# A minibinder against a plaice CD22-like protein

The target, a B-cell receptor CD22-like protein from Pleuronectes platessa, or possibly one domain of it: MSSEVTEGQTIAVNCTVESFPQSTLTLMTINTNNQAEIITENNLNSRPINSLSHTFNVTSADAGLYVCRAQNTEGSKDSEWEELVVKYSPNHVTVQANPGLDVKENVSLTLSCSAESNPPVSSVTWRKTTDGREEIIQQTQTQTFRVNSASPSDSGLYSCEATNDIGSGKSQPAEVKVRCE

The starting binder, 64 residues long: QSFSFIRIFFLARPLTGNPKEDAEEIKREFREEDERYERYYEEWKESGTSESFEEFLYRKLKEQ

Predicted complex (target, then binder):
């Protein structure tokens, strides 16, 4: 089973057990770094039902698998694993250039927009700024902007804005220089 | 045997909420759910049914 949440939401996980004798509860997780993290709260009472809850503001690092372990004098039992899927807008958005940002004219130049995103990036907007004027030069689902034969007029500041269902993220501008022969 | 059931689940609140109020509302929802399970447990004990508590609980939740 999986639950989908958005980064920044307040969320909580609950473990509930019915046992005889009464059990202690341990909430355990394997997060996105594949590190086991133990979240524990021991609520002992006279009832056969015990609960543990943990409330937090979710970040992408909280994504992963969660399980509760109940323990008493007779043994232990684990819940089913529950997956937490954390969605977020594109972030760490960067422009990468091939072969580079400084090229000779008549060379093929490809700019790539890289981002961390969940769901995956669905569209990319490329913007070019020249002499203080910013213009949209491409808006497609592809993550590259290609210049087949660079000319000095292709010089300028390029940025990409990546978009998914959650929101958008924008790169820092990258300065492209096309040198005359 | 000694464990009738164990469950895990998540609750979330919209990003537009006040985080402190959202956290308190989530705690209230869990408390209400725990109280409901306790009421079902007492009802099951008094019912004389041959069902396990888990079977009884499943049937009761379907009736809602």
């Amino acid at each position: 089973m999986s639950s989908e949440v958005t980064e920044g939401q307040t969320i909580a996980v609950n473990c509930t057990v019915e046992s005889f004798p009464q059990s202690t509860l341990t909430l355990m997780t394997i997060n996105t770094n594949n590190q086991a993290e133990i979240i524990t709260e021991n609520n002992l009472n006279s009832r056969p039902i015990n609960s543990l809850s943990h409330t937090f503001n979710v970040t992408s690092a909280d994504a992963g698998l969660y399980v509760c372990r109940a323990q008493n004098t007779e043994g232990s039992k684990d819940s089913e694993w529950e997956e937490l899927v954390v969605k977020y807008s594109p972030n760490h958005v960067t422009v990468q250039a091939n072969p580079g940002l400084d090229v000779k004219e008549n060379v093929s130049l490809t700019l790539s927009c890289s981002a961390e995103s969940n769901p995956p990036v669905s569209s990319v907007t490329w913007r070019k700024t020249t002499d203080g004027r910013e213009e949209i030069i491409q808006q497609t689902q592809t993550q590259t902007f290609r210049v087949n034969s660079a000319s000095p007029s292709d010089s300028g500041l390029y940025s990409c804005e990546a978009t998914n269902d959650i929101g958008s993220g924008k790169s820092q501008p990258a300065e492209v220089k096309v040198r005359c022969e | 045997q000694s464990f009738s059931f164990i469950r895990i689940f998540f609750l979330a609140r919209p990003l537009t909420g006040n985080p402190k109020e959202d956290a308190e509302e989530i705690k209230r929802e869990f408390r209400e759910e725990d109280e409901r399970y306790e009421r079902y447990y007492e009802e099951w004990k008094e019912s004389g049914t041959s069902e396990s508590f888990e079977e009884f609980l499943y049937r009761k939740l379907k009736e809602q």

The site is mostly β-strand. The binder's strand, S4 to R13, pairs through its backbone with the target strand running from T10 to E18. Binder F3, I6, I8 and F10 reach across to neighbouring target strands, while the binder's first helix lies along target T10 to N14 and R47 to S53.

All structures and outcomes here come from computational prediction, not from experiment. Each variant is built on the running best, initially the starting binder, and compared with it.

## The two ends of the binder's strand

The S2D/F10D variant looks like a worse binder in the prediction, with no reliable placement on the target. Binder S2 makes a backbone hydrogen bond to target F20, and binder F10 lies against target S3, V13, Y66, E82 and L84. Aspartate at 10 would put a charge among nonpolar groups and near a glutamate, a plausible cost, though S2D may contribute.

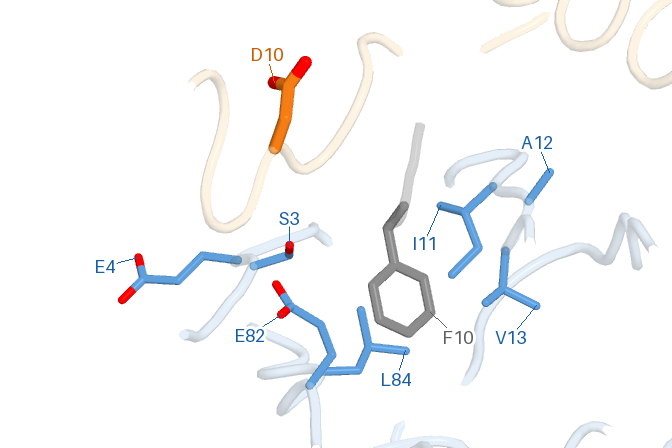
F10D laid onto the earlier pose near target V13, E82 and L84, with the old side chain gray, the new one orange and target residues blue. Dashes in these pictures mark polar contacts in a single prediction; a bond that most other predictions lack is treated as absent in the text.

For F3W/F10Y, the computed result is a loss of binding, again without a settled pose. Binder F3 fits among target S19, A70, N72 and G75 to K77. Both replacements stay aromatic, but each adds bulk and a polar group, so one or both sites may have little room to spare.

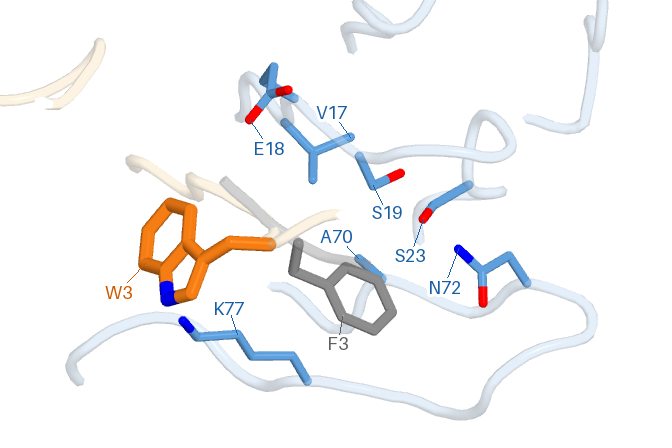
F3W beside target S19, A70, N72 and K77.

With S2P/F10L/D34E, the predicted interaction is undermined and the binder's position becomes uncertain. Proline removes the backbone NH at 2, leucine offers less surface than the F10 ring, and glutamate lengthens the side chain that hydrogen-bonds to target S51. Their effects cannot be separated, and the starting binder remains the running best.

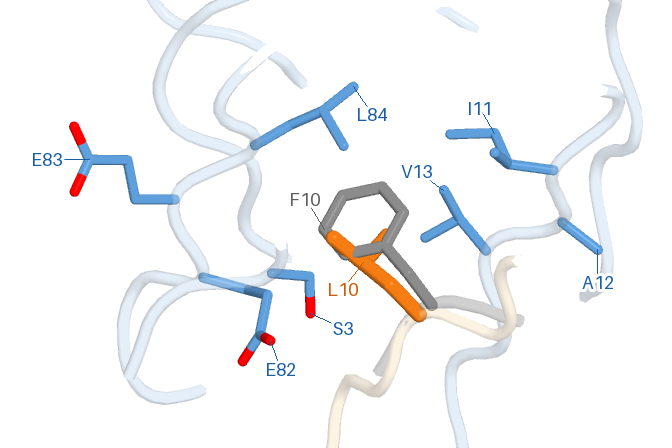
F10L near target S3, V13, E82 and L84.

## The loop and the first helix

With L15Y, modelled binding stays about where it was. Binder L15 rests on target G8 and Q9, whereas tyrosine keeps only G8. Elsewhere, binder S2 gains a hydrogen bond to the target F20 backbone, and binder F30 trades target A12 and V13 for S51. This loop position seems tolerant of a larger residue, but the replacement is not kept.

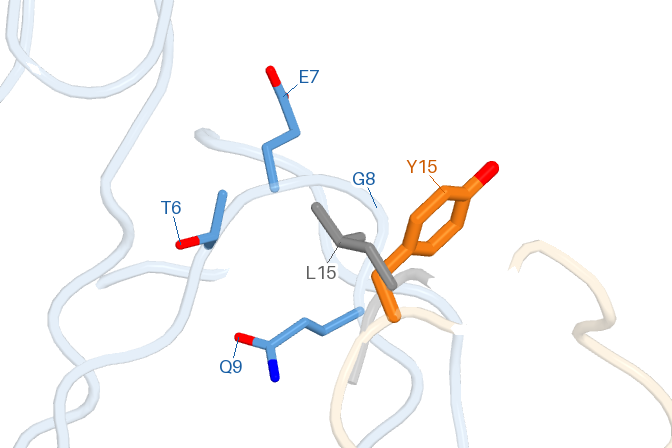
L15Y beside target T6 to Q9.

The model estimates that P14S/A23M/F30M leaves binding essentially unchanged. Serine at 14 only grazes target Q9, as proline did. Methionine at 23 rests on target T10 and T55, which alanine scarcely reached, while methionine at 30 holds target A12 and N14 but gives up V13 and S53. Binder L15 also loses its contacts. Gains and losses may cancel, and the variant is set aside.

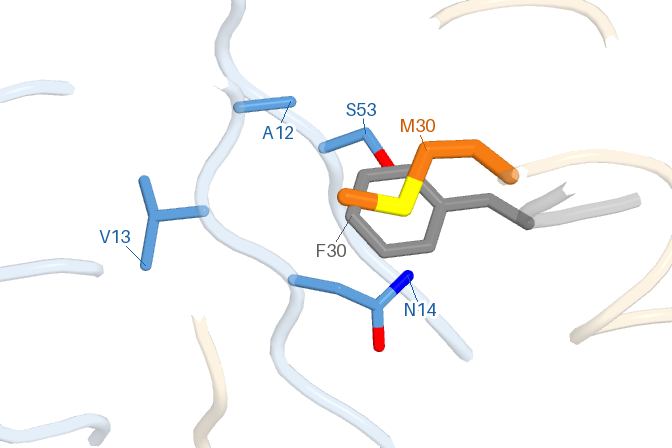
F30M near target A12, V13, N14 and S53.

## Along the paired strands

F5K/A12I is expected to weaken the complex, though this call is only probable. No dependable pose emerges. Binder F5 covers target T16, V17 and E18, and binder A12 sits against target I11. Lysine might pair with target E18 but lacks the ring's flat surface, and isoleucine may crowd a spot that suits alanine.

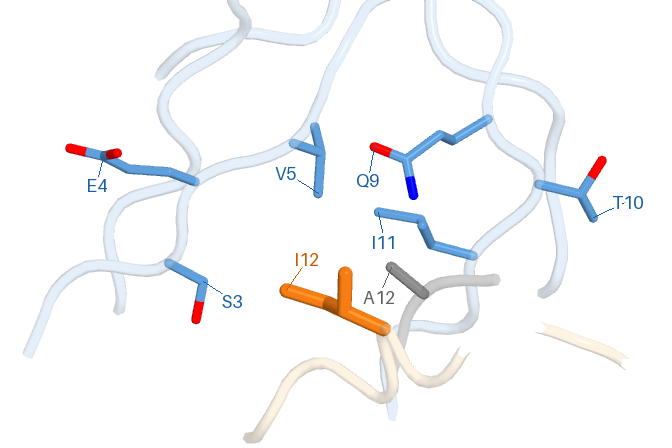
A12I near target V5, Q9, T10 and I11.

The F5Y/I8W/P19T variant is predicted to be a poorer binder, and its placement is unresolved. Binder I8 is enclosed by target V13, C15, Y66 to C68, S79 and E82, where tryptophan could well be too large. The added hydroxyl at 5 and the loss of P19, which only brushes target T10, may also matter.

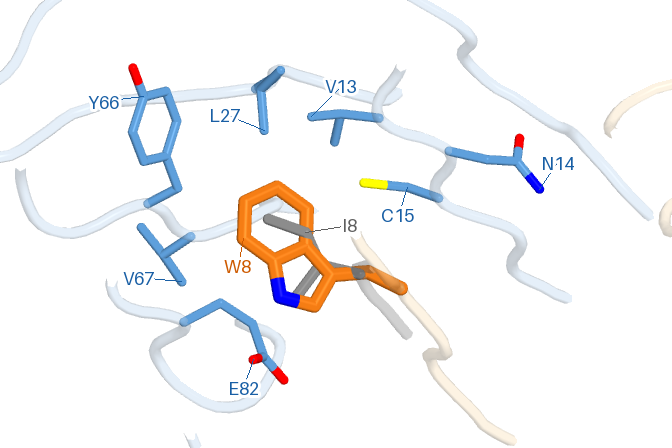
I8W among target V13, C15, L27, Y66 and V67.

For F5Q alone, the computed outcome is a loss, with no trustworthy pose. Glutamine can still offer the backbone hydrogen bond to target E18, so the likely cause is losing the ring over target T16 to E18. The lysine variant fits that reading, while the tyrosine variant has too many other changes to test it.

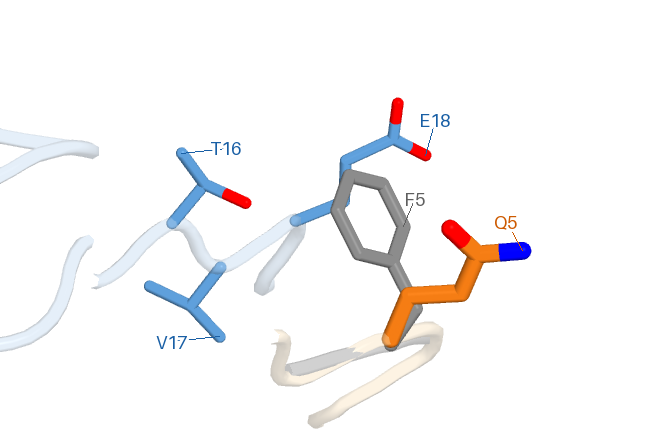
F5Q beside target T16, V17 and E18.

With L11D, the predicted interaction is reinforced. Aspartate keeps leucine's backbone hydrogen bond to target A12. Binder F30 moves from target A12 and V13 to S51 and L52, and binder Y41 loses target E18. These contacts do not clearly explain the gain, though a polar side chain may suit a position near target N14. L11D becomes the running best.

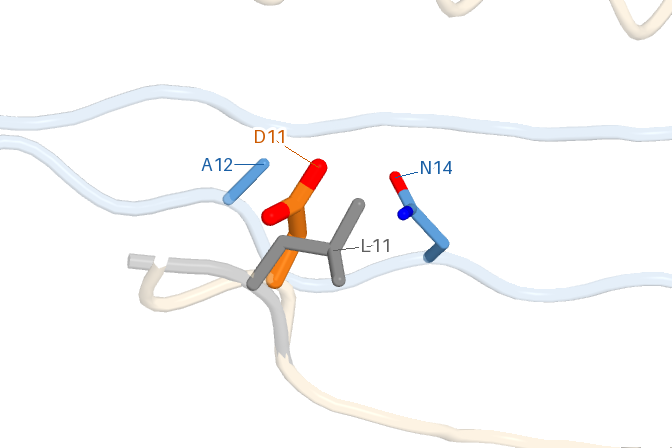
L11D beside target A12 and N14.

## The helix near target R47

With E38N/Y41L, modelled binding goes down and no convincing arrangement is found. In the running best, binder E38 leans on target R47 and binder Y41 on target P48. Both replacements are shorter, so the far end of the helix may lose its reach.

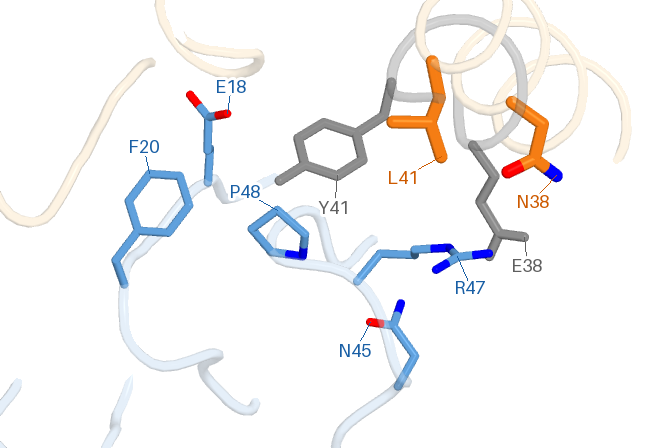
E38N/Y41L laid onto the earlier pose near target E18, F20, R47 and P48.

E38V is estimated to make no real difference to binding. Valine touches target R47 as glutamate did, and binder Y41 picks up target F20. The charge at 38 therefore looks dispensable, which casts some suspicion on Y41L in the previous variant without isolating it. The running best stays L11D.

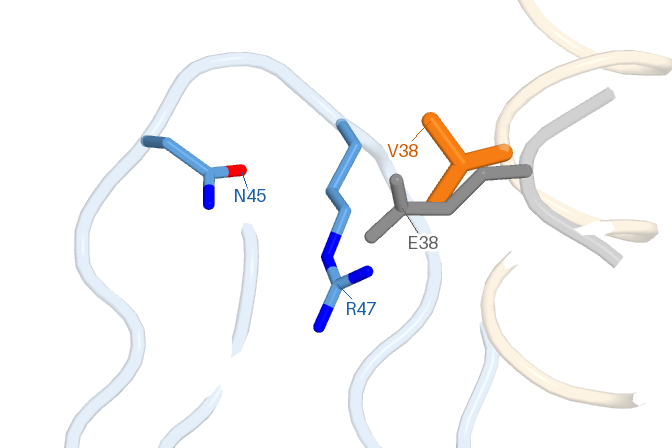
E38V near target N45 and R47.

## Strand and helix side by side

F10D/F30M is expected to weaken the complex severely, and it yields no credible pose. Binder F10 here contacts target S3, V13, Y66 and E82 to L84, and binder F30 contacts target N14 and S51 to S53. F30M appeared earlier in a neutral variant, whereas every variant replacing F10 has lost, so a charge in place of that ring is the likelier cause.

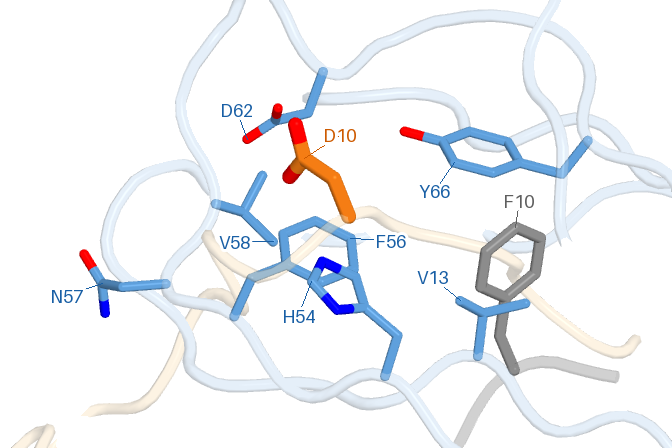
F10D laid onto the earlier pose, with target V13, F56, V58 and Y66 drawn.

The I8V/F9L/I26Q variant looks like a weaker binder in the model, which cannot place it with confidence. Valine may underfill the pocket at 8, leucine removes the ring lying on target N14, and glutamine puts a polar group where binder I26 meets target T10, I11 and T55. Any of these could be responsible.

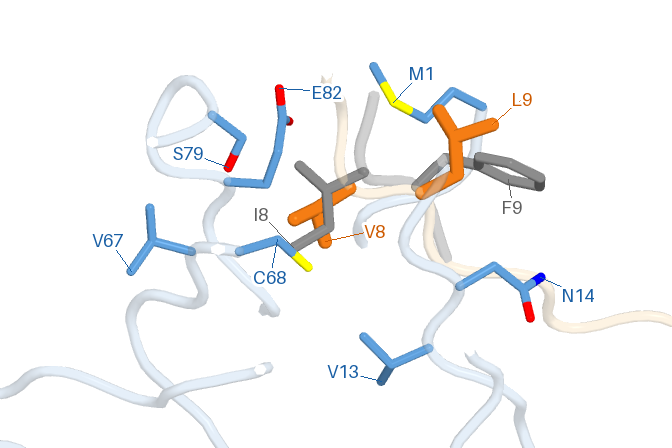
I8V/F9L near target V13, N14, V67 and C68.

For R13Y/F30T, the predicted result is a loss, with the pose left undetermined. Binder R13 has only glancing contact with target Q9 and T10 at this stage. Threonine is small and a poor helix former, so it may fail to cover target N14 and S51 to S53 as F30 does, but R13Y cannot be cleared.

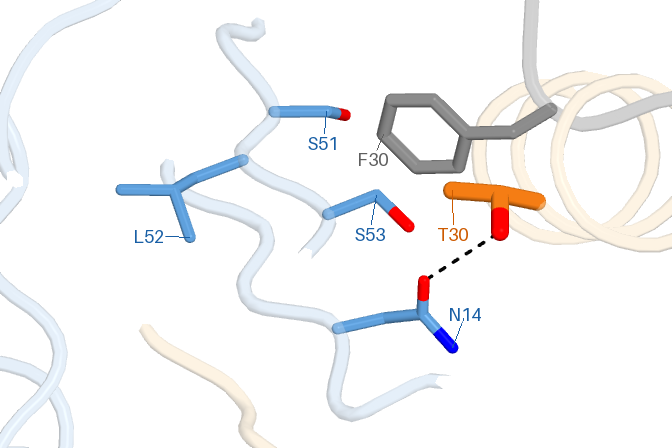
F30T near target N14, S51, L52 and S53.

With R7Y, the computed interaction is undermined and the binder has no well-defined position. Binder R7 holds target T16 through a backbone hydrogen bond, which tyrosine could also make. The contacts do not explain this loss.

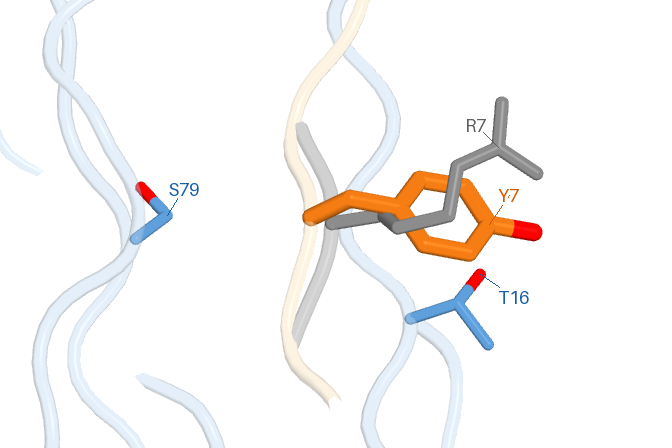
R7Y near target T16 and S79.

With I8L/D34E/E38Y, predicted binding goes up. Leucine keeps isoleucine's pocket contacts except target S79. Binder D34 had been only just reaching target S51, and the longer glutamate lies against it and hydrogen-bonds to it. Tyrosine at 38 keeps target R47, adds I49 and hydrogen-bonds to target N45. Better reach from the helix is a reasonable explanation, though no replacement is isolated. All three join L11D in the running best.

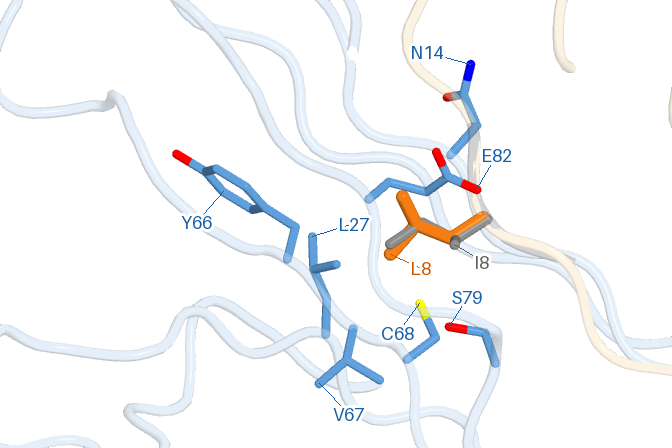
I8L among target L27, Y66, V67, C68 and E82.

The model estimates that F9R/I26L boosts binding. Arginine retains the backbone hydrogen bond to target N14 but loses the ring's contact with it. Leucine at 26 keeps target T10 and I11 and adds A12. Meanwhile binder Y41 regains target E18, and binder F5 loses target V17. Position 9 apparently needs no ring, and leucine may fit better at 26. Both are carried forward.

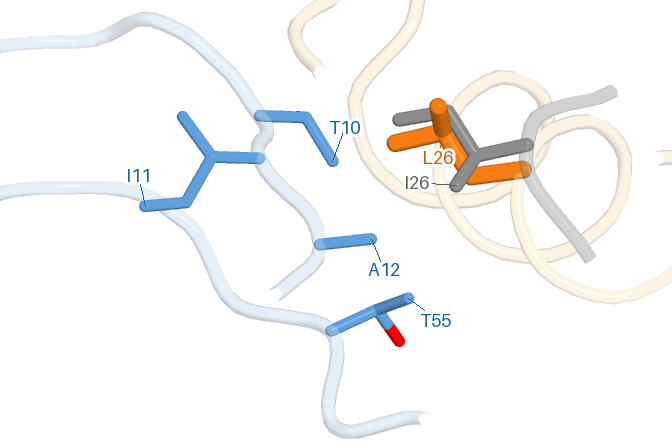
I26L near target T10, I11, A12 and T55.

T16N/F30L is expected to strengthen the complex. Binder position 16 has no lasting target contact before or after. Leucine at 30 keeps target N14, S51 and S53 and gives up L52. No new contact at either position explains the gain, although leucine may seat the helix more comfortably or asparagine may help the loop. Both are kept.

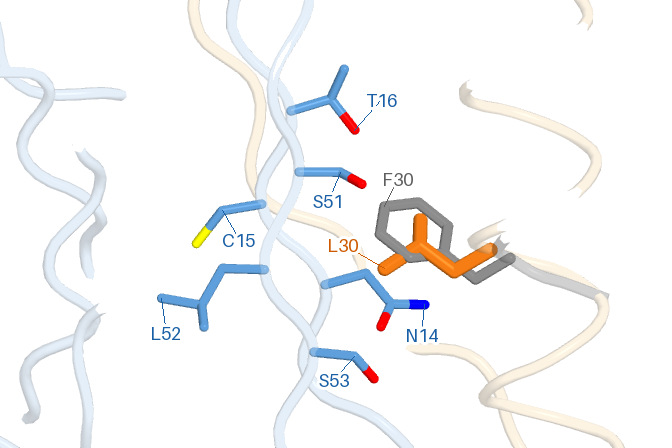
F30L near target N14, T16, S51 and S53.

## The whole interface

The best design overall carries I8L/F9R/L11D/T16N/I26L/F30L/D34E/E38Y. It is predicted to bind far better than the starting binder, with a confidently modelled interface.

Its sequence: QSFSFIRLRFDARPLNGNPKEDAEELKRELREEEERYYRYYEEWKESGTSESFEEFLYRKLKEQ

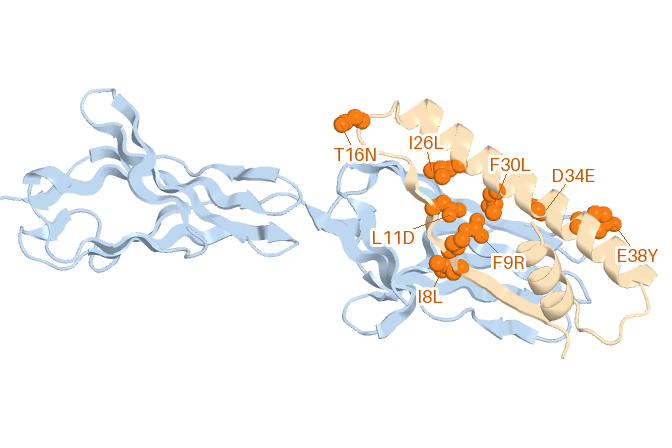
The final complex, with the target pale blue, the binder pale orange and side chains that differ from the start as orange spheres.

The predictions favor a binder strand paired with target T10 to E18, with nonpolar side chains carrying the interface. That means phenylalanine at binder positions 3, 5 and 10, and medium-sized aliphatic residues at 6 and 8. Position 5 has direct support from a single replacement, 3, 8 and 10 were changed only in combinations, and 6 is untested. Positions 9 and 11 accept charge, and in the final model binder D11 hydrogen-bonds to target N14.

On the helix, the predictions favor leucine at 26 and 30, glutamate at 34 to reach target S51, and tyrosines at 38 and 41 over target P48 and I49. Binder E35 supplies a salt bridge to target R47. They argue against glutamine at 5, tyrosine at 7 and especially aspartate at 10, and more tentatively against tryptophan or valine at 8 and small or polar residues at 26 and 30.